# Substitutions in a minibinder against ribosome-binding factor A

The target was ribosome-binding factor A from Candidatus Taylorbacteria, possibly a single domain of it. All structures and binding effects here were computed, and experiments might show otherwise.

Target sequence: MKTDHRSERILSLIARFSAEYIARETGGHSLITVTRVELSDTLKYATIFFTVYPESEEEAALKFLQRRTNDMRGYIDEHVRMAQVPRLKCEIDWGEKNRQKIEDISAKDQKRK

Starting design: MRERFERLRDLFSKVMYAVGRTVHENKQYRRLLKKLFRLSVELQIPLLQAAAAVEAGNDARAEALFREFRRLARKINKVLRKIN

Modelled complex:
């Protein structure tokens, strides 16, 4: 069992406020979705995995988030009562991206019928 | 429990694909899109918490989070039907 109650709590808070930060800071021309958050064993680092719709906005979204990790950490720190907010990384969730591509193909097939 | 979570993640993928497509194609429905966007942010939280609860073996919490997720997903689908 790798996740305990404290890690679950920290993950929950990071997920909530990172998603809120991202929603407020994007212009709404793309949907950036947090799909997974991972904590390092020491709780010093957190990786926020995301997808982007439409895919054409993916590179811009990745660049935006990578430049904003410290600002996002500050936003979380302002809204959470914890001793240390982990340092953040933002990465594309390739597994979820592949699942979403499968959904796009399926939707087009249904329309042809 | 892990199989049930994977089915929830599949549902999440379908819902978020529909949200993204709907937002992109229907920018004229400004108030409904703001609600849709807010609900999609809210949906992410129980999914992420359920992943942690399942991994921790906390079945009671995972069950509660599955219910919360499905409740939010139903709200999102209701909004999607109003636009489409």
């Amino acid at each position: 069992m790798k996740t305990d109650h404290r890690s679950e709590r920290i993950l929950s808070l990071i997920a909530r406020f990172s998603a809120e930060y991202i929603a407020r800071e994007t212009g709404g021309h793309s949907l950036i979705t947090v799909t997974r958050v991972e904590l390092s064993d020491t709780l010093k680092y957190a990786t926020i995995f995301f997808t982007v719709y439409p895919e054409s906005e993916e590179e811009a979204a990745l660049k935006f988030l990578q430049r904003r990790t410290n600002d996002m950490r500050g936003y979380i720190d302002e809204h959470v009562r914890m001793a240390q907010v982990p340092r953040l990384k933002c990465e594309i969730d390739w597994g979820e991206k592949n699942r979403q591509k499968i959904e796009d193909i399926s939707a087009k097939d249904q329309k042809r019928k | 429990m892990r199989e049930r979570f994977e089915r929830l993640r599949d549902l999440f993928s379908k819902v978020m694909y529909a949200v993204g497509r709907t937002v992109h194609e229907n920018k004229q429905y400004r108030r409904l899109l703001k609600k849709l966007f807010r609900l999609s942010v809210e949906l992410q939280i129980p999914l992420l918490q359920a992943a942690a609860a399942v991994e921790a073996g906390n079945d009671a919490r995972a069950e509660a989070l599955f219910r919360e997720f499905r409740r939010l997903a139903r709200k999102i689908n209701k909004v999607l039907r109003k636009i489409n």

The 84-residue binder sat mainly on two helices. In helix 1, Phe12 and Met16 lay against target Thr33, Ser13 hydrogen-bonded to target Glu96, and Tyr17, Arg21 and His24 surrounded target Tyr53. Helix 2 ran along the target's Leu31–Arg36 strand and a neighboring helix. From helix 3, Arg61 formed a salt bridge with target Glu8. This design was the first lead.

## Trial 1

For R21L, A52S, A56K and R61I together, the predicted binding verdict was strongly unfavorable. No reliable pose emerged, and the lead stayed. Arg21 had touched target Tyr53, while Ala52 and Ala56 had rested near the target's N-terminus. Losing Arg61's salt bridge or crowding the alanine sites may have hurt, but no substitution was isolated.

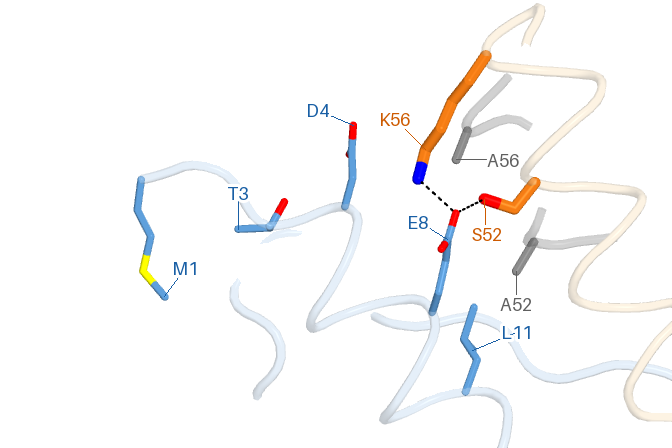
A56K and A52S near target Thr3, Glu8 and Leu11, with old side chains gray, new ones orange and target residues blue. In every panel, a dashed line is a polar contact in that particular model; the description keeps to bonds found in a majority of the models.

## Trial 2

Predicted affinity following R9I, F12Y, F37Y and L48W turned out lower. The variant could not be placed confidently and was dropped. Arg9 had sat beside target Arg99, a like charge. The phenylalanines had contacted target Thr33, Ala23 and Leu31, and Leu48 had fitted between target Ala15 and Val34–Arg36. Added bulk at these sites was a possible cause.

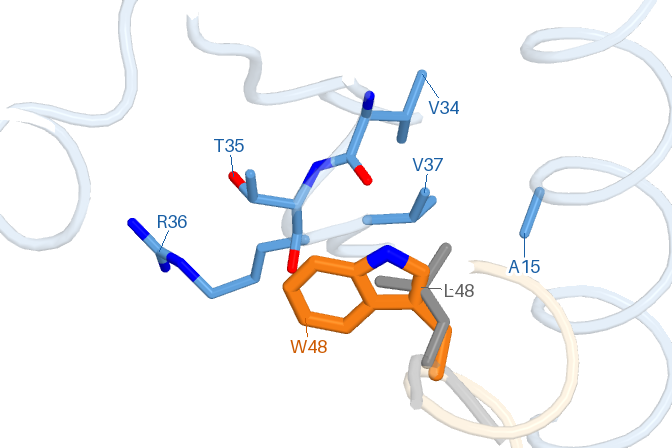
L48W, laid onto the earlier pose, beside target Ala15 and Val34–Val37.

## Trial 3

With K27M, the binder was predicted to bind more loosely, and the lead stood. Lys27, in a loop, had only grazed target Gly28 and His29. The methionine variant had no dependable pose, a result those faint contacts did not explain.

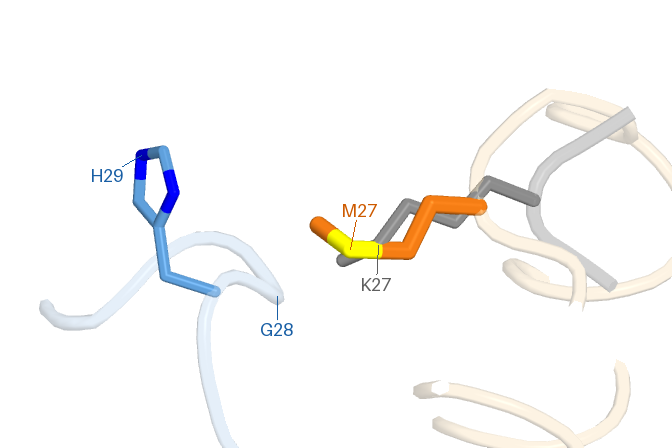
K27M near target Gly28 and His29.

## Trial 4

For L48E, the computed verdict was strongly unfavorable. No trustworthy pose remained, so Leu48 was kept. Glutamate probably paid heavily for burying its charge against target Ala15 and Val34, even with target Arg36 nearby.

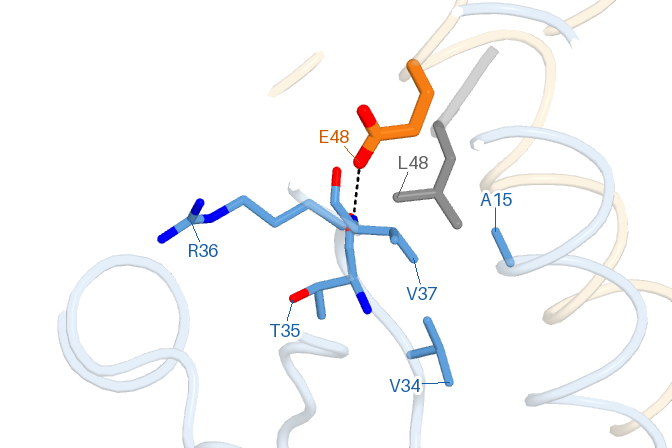
L48E beside target Ala15 and Val34–Val37.

## Trial 5

Modelled affinity after S13R, K27W, A56V and R61H came out lower. The pose was uncertain, and the set was discarded. It removed the serine bonded to target Glu96 and the arginine paired with target Glu8, and added bulk at positions 27 and 56. Any of these could have contributed.

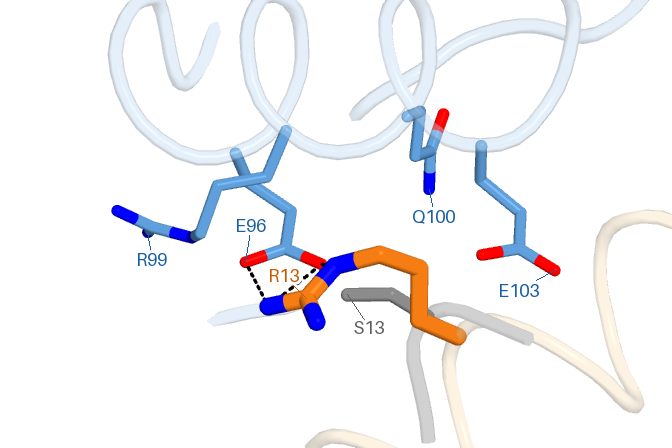
S13R among target Glu96, Arg99, Gln100 and Glu103.

## Trial 6

With V41T, the binder was expected to bind about as before, and the lead was unchanged. Val41 in helix 2 had rested on target Ala19 and Ala23, which threonine only brushed. The similarly shaped but more polar side chain was apparently tolerated.

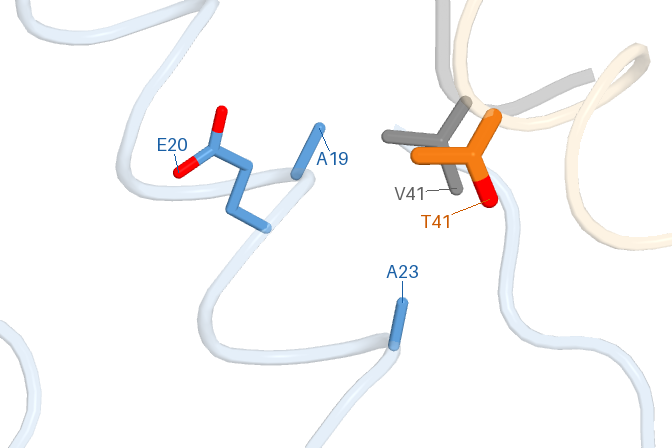
V41T facing target Ala19, Glu20 and Ala23.

## Trial 7

For L47H, the predicted verdict was strongly favorable, and the variant became the current lead. Leu47 in helix 2 had made no lasting target contact, whereas histidine lay against target Thr35. Elsewhere, Ser13 reached target Arg99, Ala56 met target Glu8, and Arg61 hydrogen-bonded to target Ser12. The polar ring may have suited threonine, though the scattered gains also suggested better overall seating.

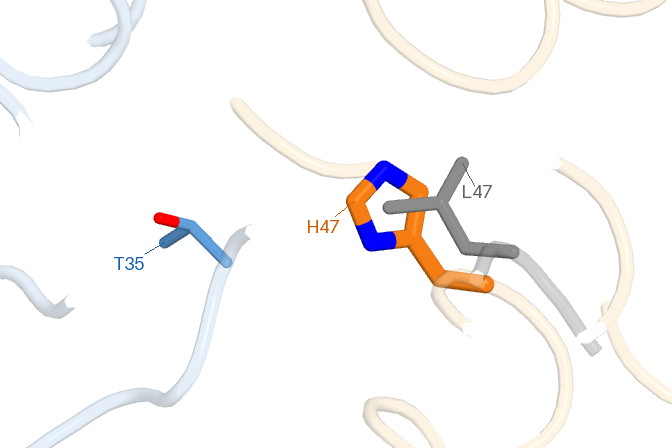
L47H beside target Thr35.

## Trial 8

Computed affinity following S13T turned out higher, and Thr13 joined the current lead. Threonine preserved serine's hydrogen bond to target Glu96 and its contacts with target Arg99 and Gln100, while also nestling against Glu96. Its extra methyl group probably filled a little space without sacrificing the hydroxyl.

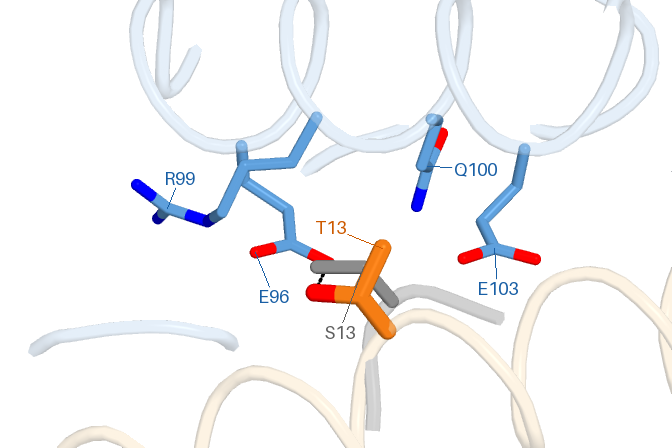
S13T among target Glu96, Arg99, Gln100 and Glu103.

## Trial 9

With G20W, H24G, H47Q and E55Q, the binder was predicted to bind much more loosely, so none was kept. Trp20 spread across target Ser30, Leu31, Tyr53 and Pro54, where glycine had made little contact. However, Gly24 lost histidine's hold on Tyr53 and Pro54, Gln47 only skimmed target Val34 and Thr35, and Gln55 lost a faint contact with the target's N-terminus. These losses may have outweighed the new surface, or tryptophan may itself have fitted poorly.

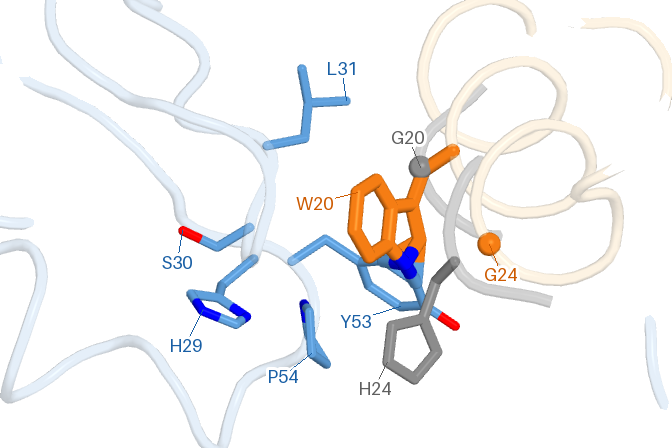
G20W and H24G near target Leu31, Tyr53 and Pro54.

## Trial 10

For F37H, the modelled verdict was unfavorable, and the current lead kept Phe37. That helix 2 ring had covered target Ala23 and Leu31, which histidine hardly reached. In this background, a smaller, more polar ring seemed to suit the hydrophobic patch less well.

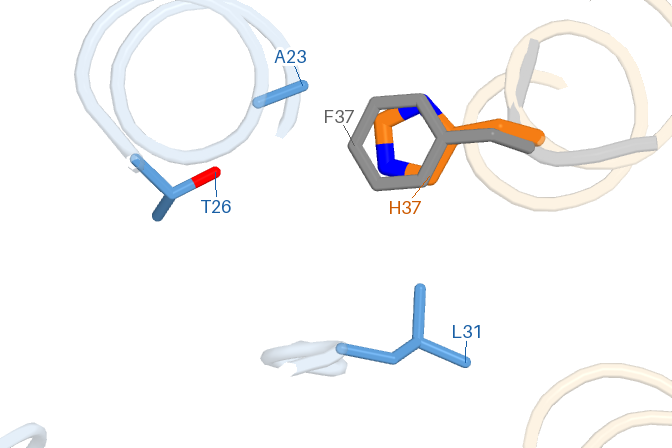
F37H near target Ala23, Thr26 and Leu31.

## Trial 11

Predicted affinity following A52P was essentially unchanged, and Ala52 stayed. Proline kept alanine's contacts with target Glu8 and Leu11, while Arg21 gained contact with target Tyr53. Although proline often disrupts helices, its compact ring appeared acceptable here.

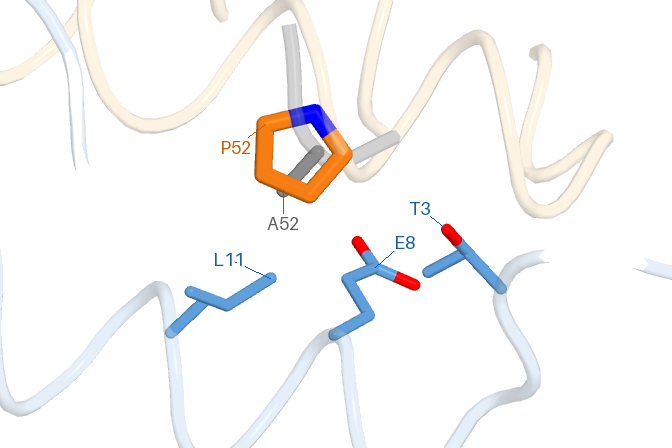
A52P near target Thr3, Glu8 and Leu11.

## Trial 12

With R21V, Q44D, L48F and E55D, the binder was expected to bind far more loosely. The variant had no credible pose and was set aside. Gln44 had hydrogen-bonded to the backbone of target Val34, a bond the shorter aspartate might not sustain, and phenylalanine may have crowded Leu48's site. Arg21 had been near target Lys111, and Glu55 had been peripheral. Individual effects could not be separated.

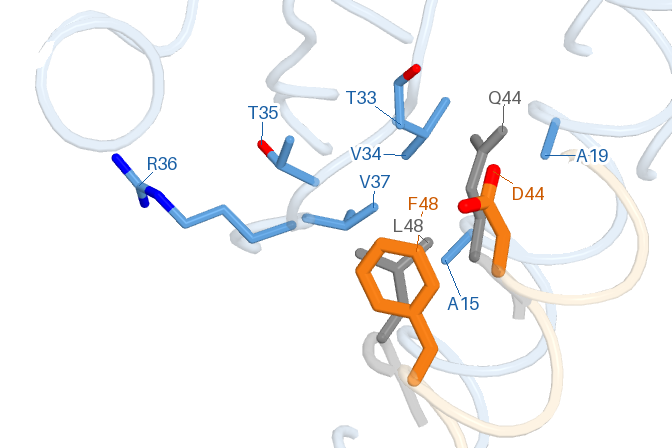
L48F and Q44D beside target Ala15, Ala19 and Thr33–Val37.

## Trial 13

For P46A, the computed verdict was unfavorable, so proline was retained. Neither residue consistently touched the target. Val41 lost target Ala23, although Phe12 gained target Thr35 and Arg21 gained target Tyr53. Proline may have shaped helix 2 in a way that positioned its other side chains.

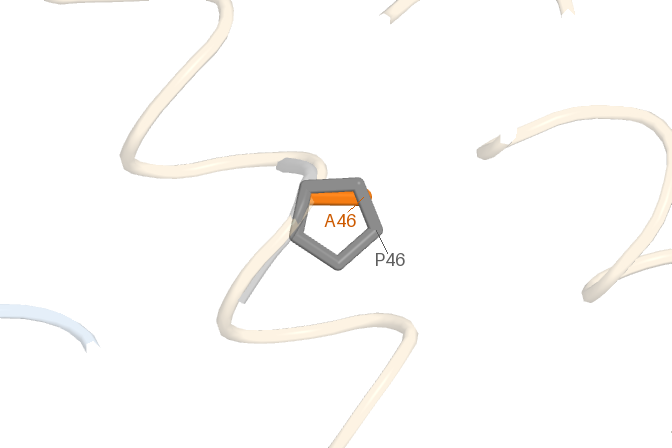
P46A, with no target residue close enough to be drawn.

## Trial 14

Modelled affinity following S40N turned out much lower, and Ser40 remained. Serine in helix 2 had lightly touched target Leu31. Asparagine brushed both Leu31 and Thr33, and Phe12 gained target Thr35. The amide may have been awkward to accommodate, but the contacts did not explain so large a drop.

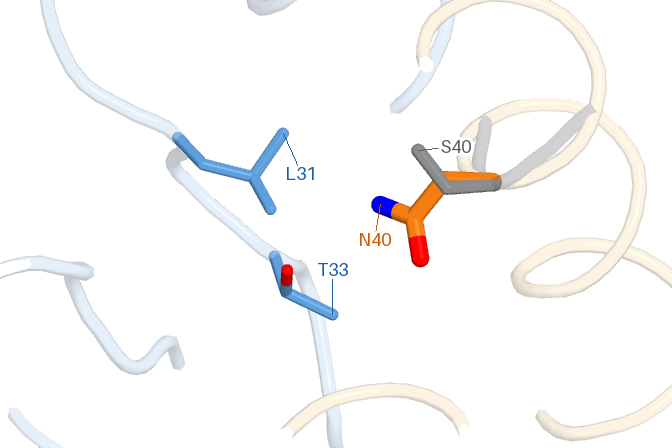
S40N near target Leu31 and Thr33.

## Trial 15

With R9Q, T13S, L33G and F37H, the binder was predicted to bind more tightly, and this became the current lead. Gln9 only grazed target Glu96 and Arg99, removing the like-charge pairing with Arg99. Ser13 kept the Glu96 hydrogen bond, His37 contacted target Ala23 without Leu31, and binder position 33 stayed off the interface. Arg21 gained target Tyr53, while His47 lost target Thr35.

Since Ser13 and His37 had each fared worse in single comparisons, relief of charge repulsion was a plausible explanation. R9Q was never isolated, however, and Gly33 might also have mattered.

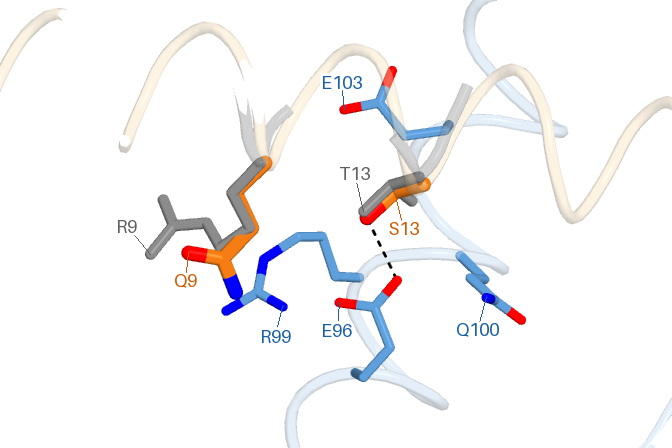
T13S and R9Q near target Glu96, Arg99, Gln100 and Glu103.

## Trial 16

For L48I, the predicted verdict was unfavorable, and leucine stayed. Isoleucine retained target Ala15, Val34 and Thr35 but missed Arg36. Gln49 lost its hydrogen bond to the backbone of target Ser12, Ala52 lost target Leu11, and Val41 shifted from target Ala23 to Ala19. New contacts from Gln9 and Val19 did not compensate. Branching closer to the backbone probably altered how helix 2 sat.

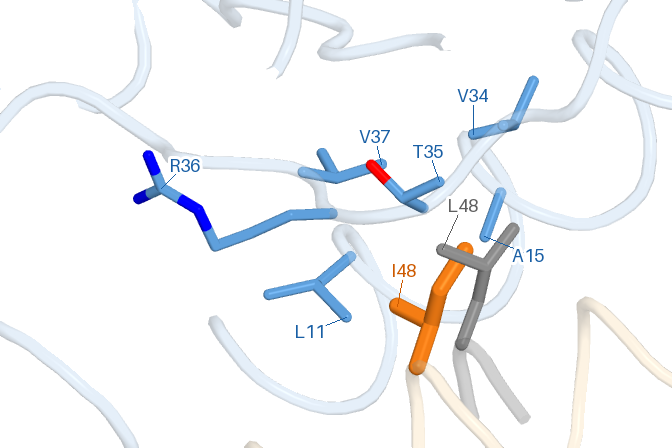
L48I beside target Leu11, Ala15 and Val34–Val37.

## The final design

The best design came from trial 15 and differed from the start by R9Q, L33G, F37H and L47H. It was predicted to bind far better than the start, with a confidently modelled interface.

Final sequence: MRERFERLQDLFSKVMYAVGRTVHENKQYRRLGKKLHRLSVELQIPHLQAAAAVEAGNDARAEALFREFRRLARKINKVLRKIN

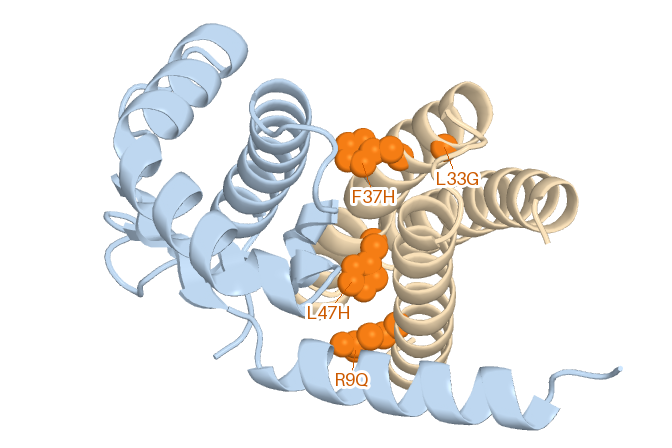
The final complex, with the target pale blue, the binder pale orange and side chains that differ from the start as orange spheres.

## What this target wants from a binder

The predictions favored leucine at binder position 48, between target Ala15 and Val34–Arg36, and a small hydroxyl side chain at 13 for target Glu96. Histidine at 47 gave the largest predicted gain, although its Thr35 contact did not persist. Neutral glutamine at 9, near target Arg99, was favored only as part of a group.

The modelled interface also rested on Phe12 and Met16 over target Thr33, Tyr17, Arg21 and His24 around target Tyr53, Gln44 bonding to the target's Val34 backbone, Gln49 bonding to target Ser12, and Arg61 pairing with target Glu8. None of these was tested alone. Compact side chains sufficed at 41 and 52, while histidine at 37 appeared in an improvement only alongside other substitutions.

The predictions argued against glutamate or isoleucine at 48, asparagine at 40, alanine at 46 and methionine at 27. Large aromatics at 48 and replacements of Arg61 also fared poorly, though only in combinations.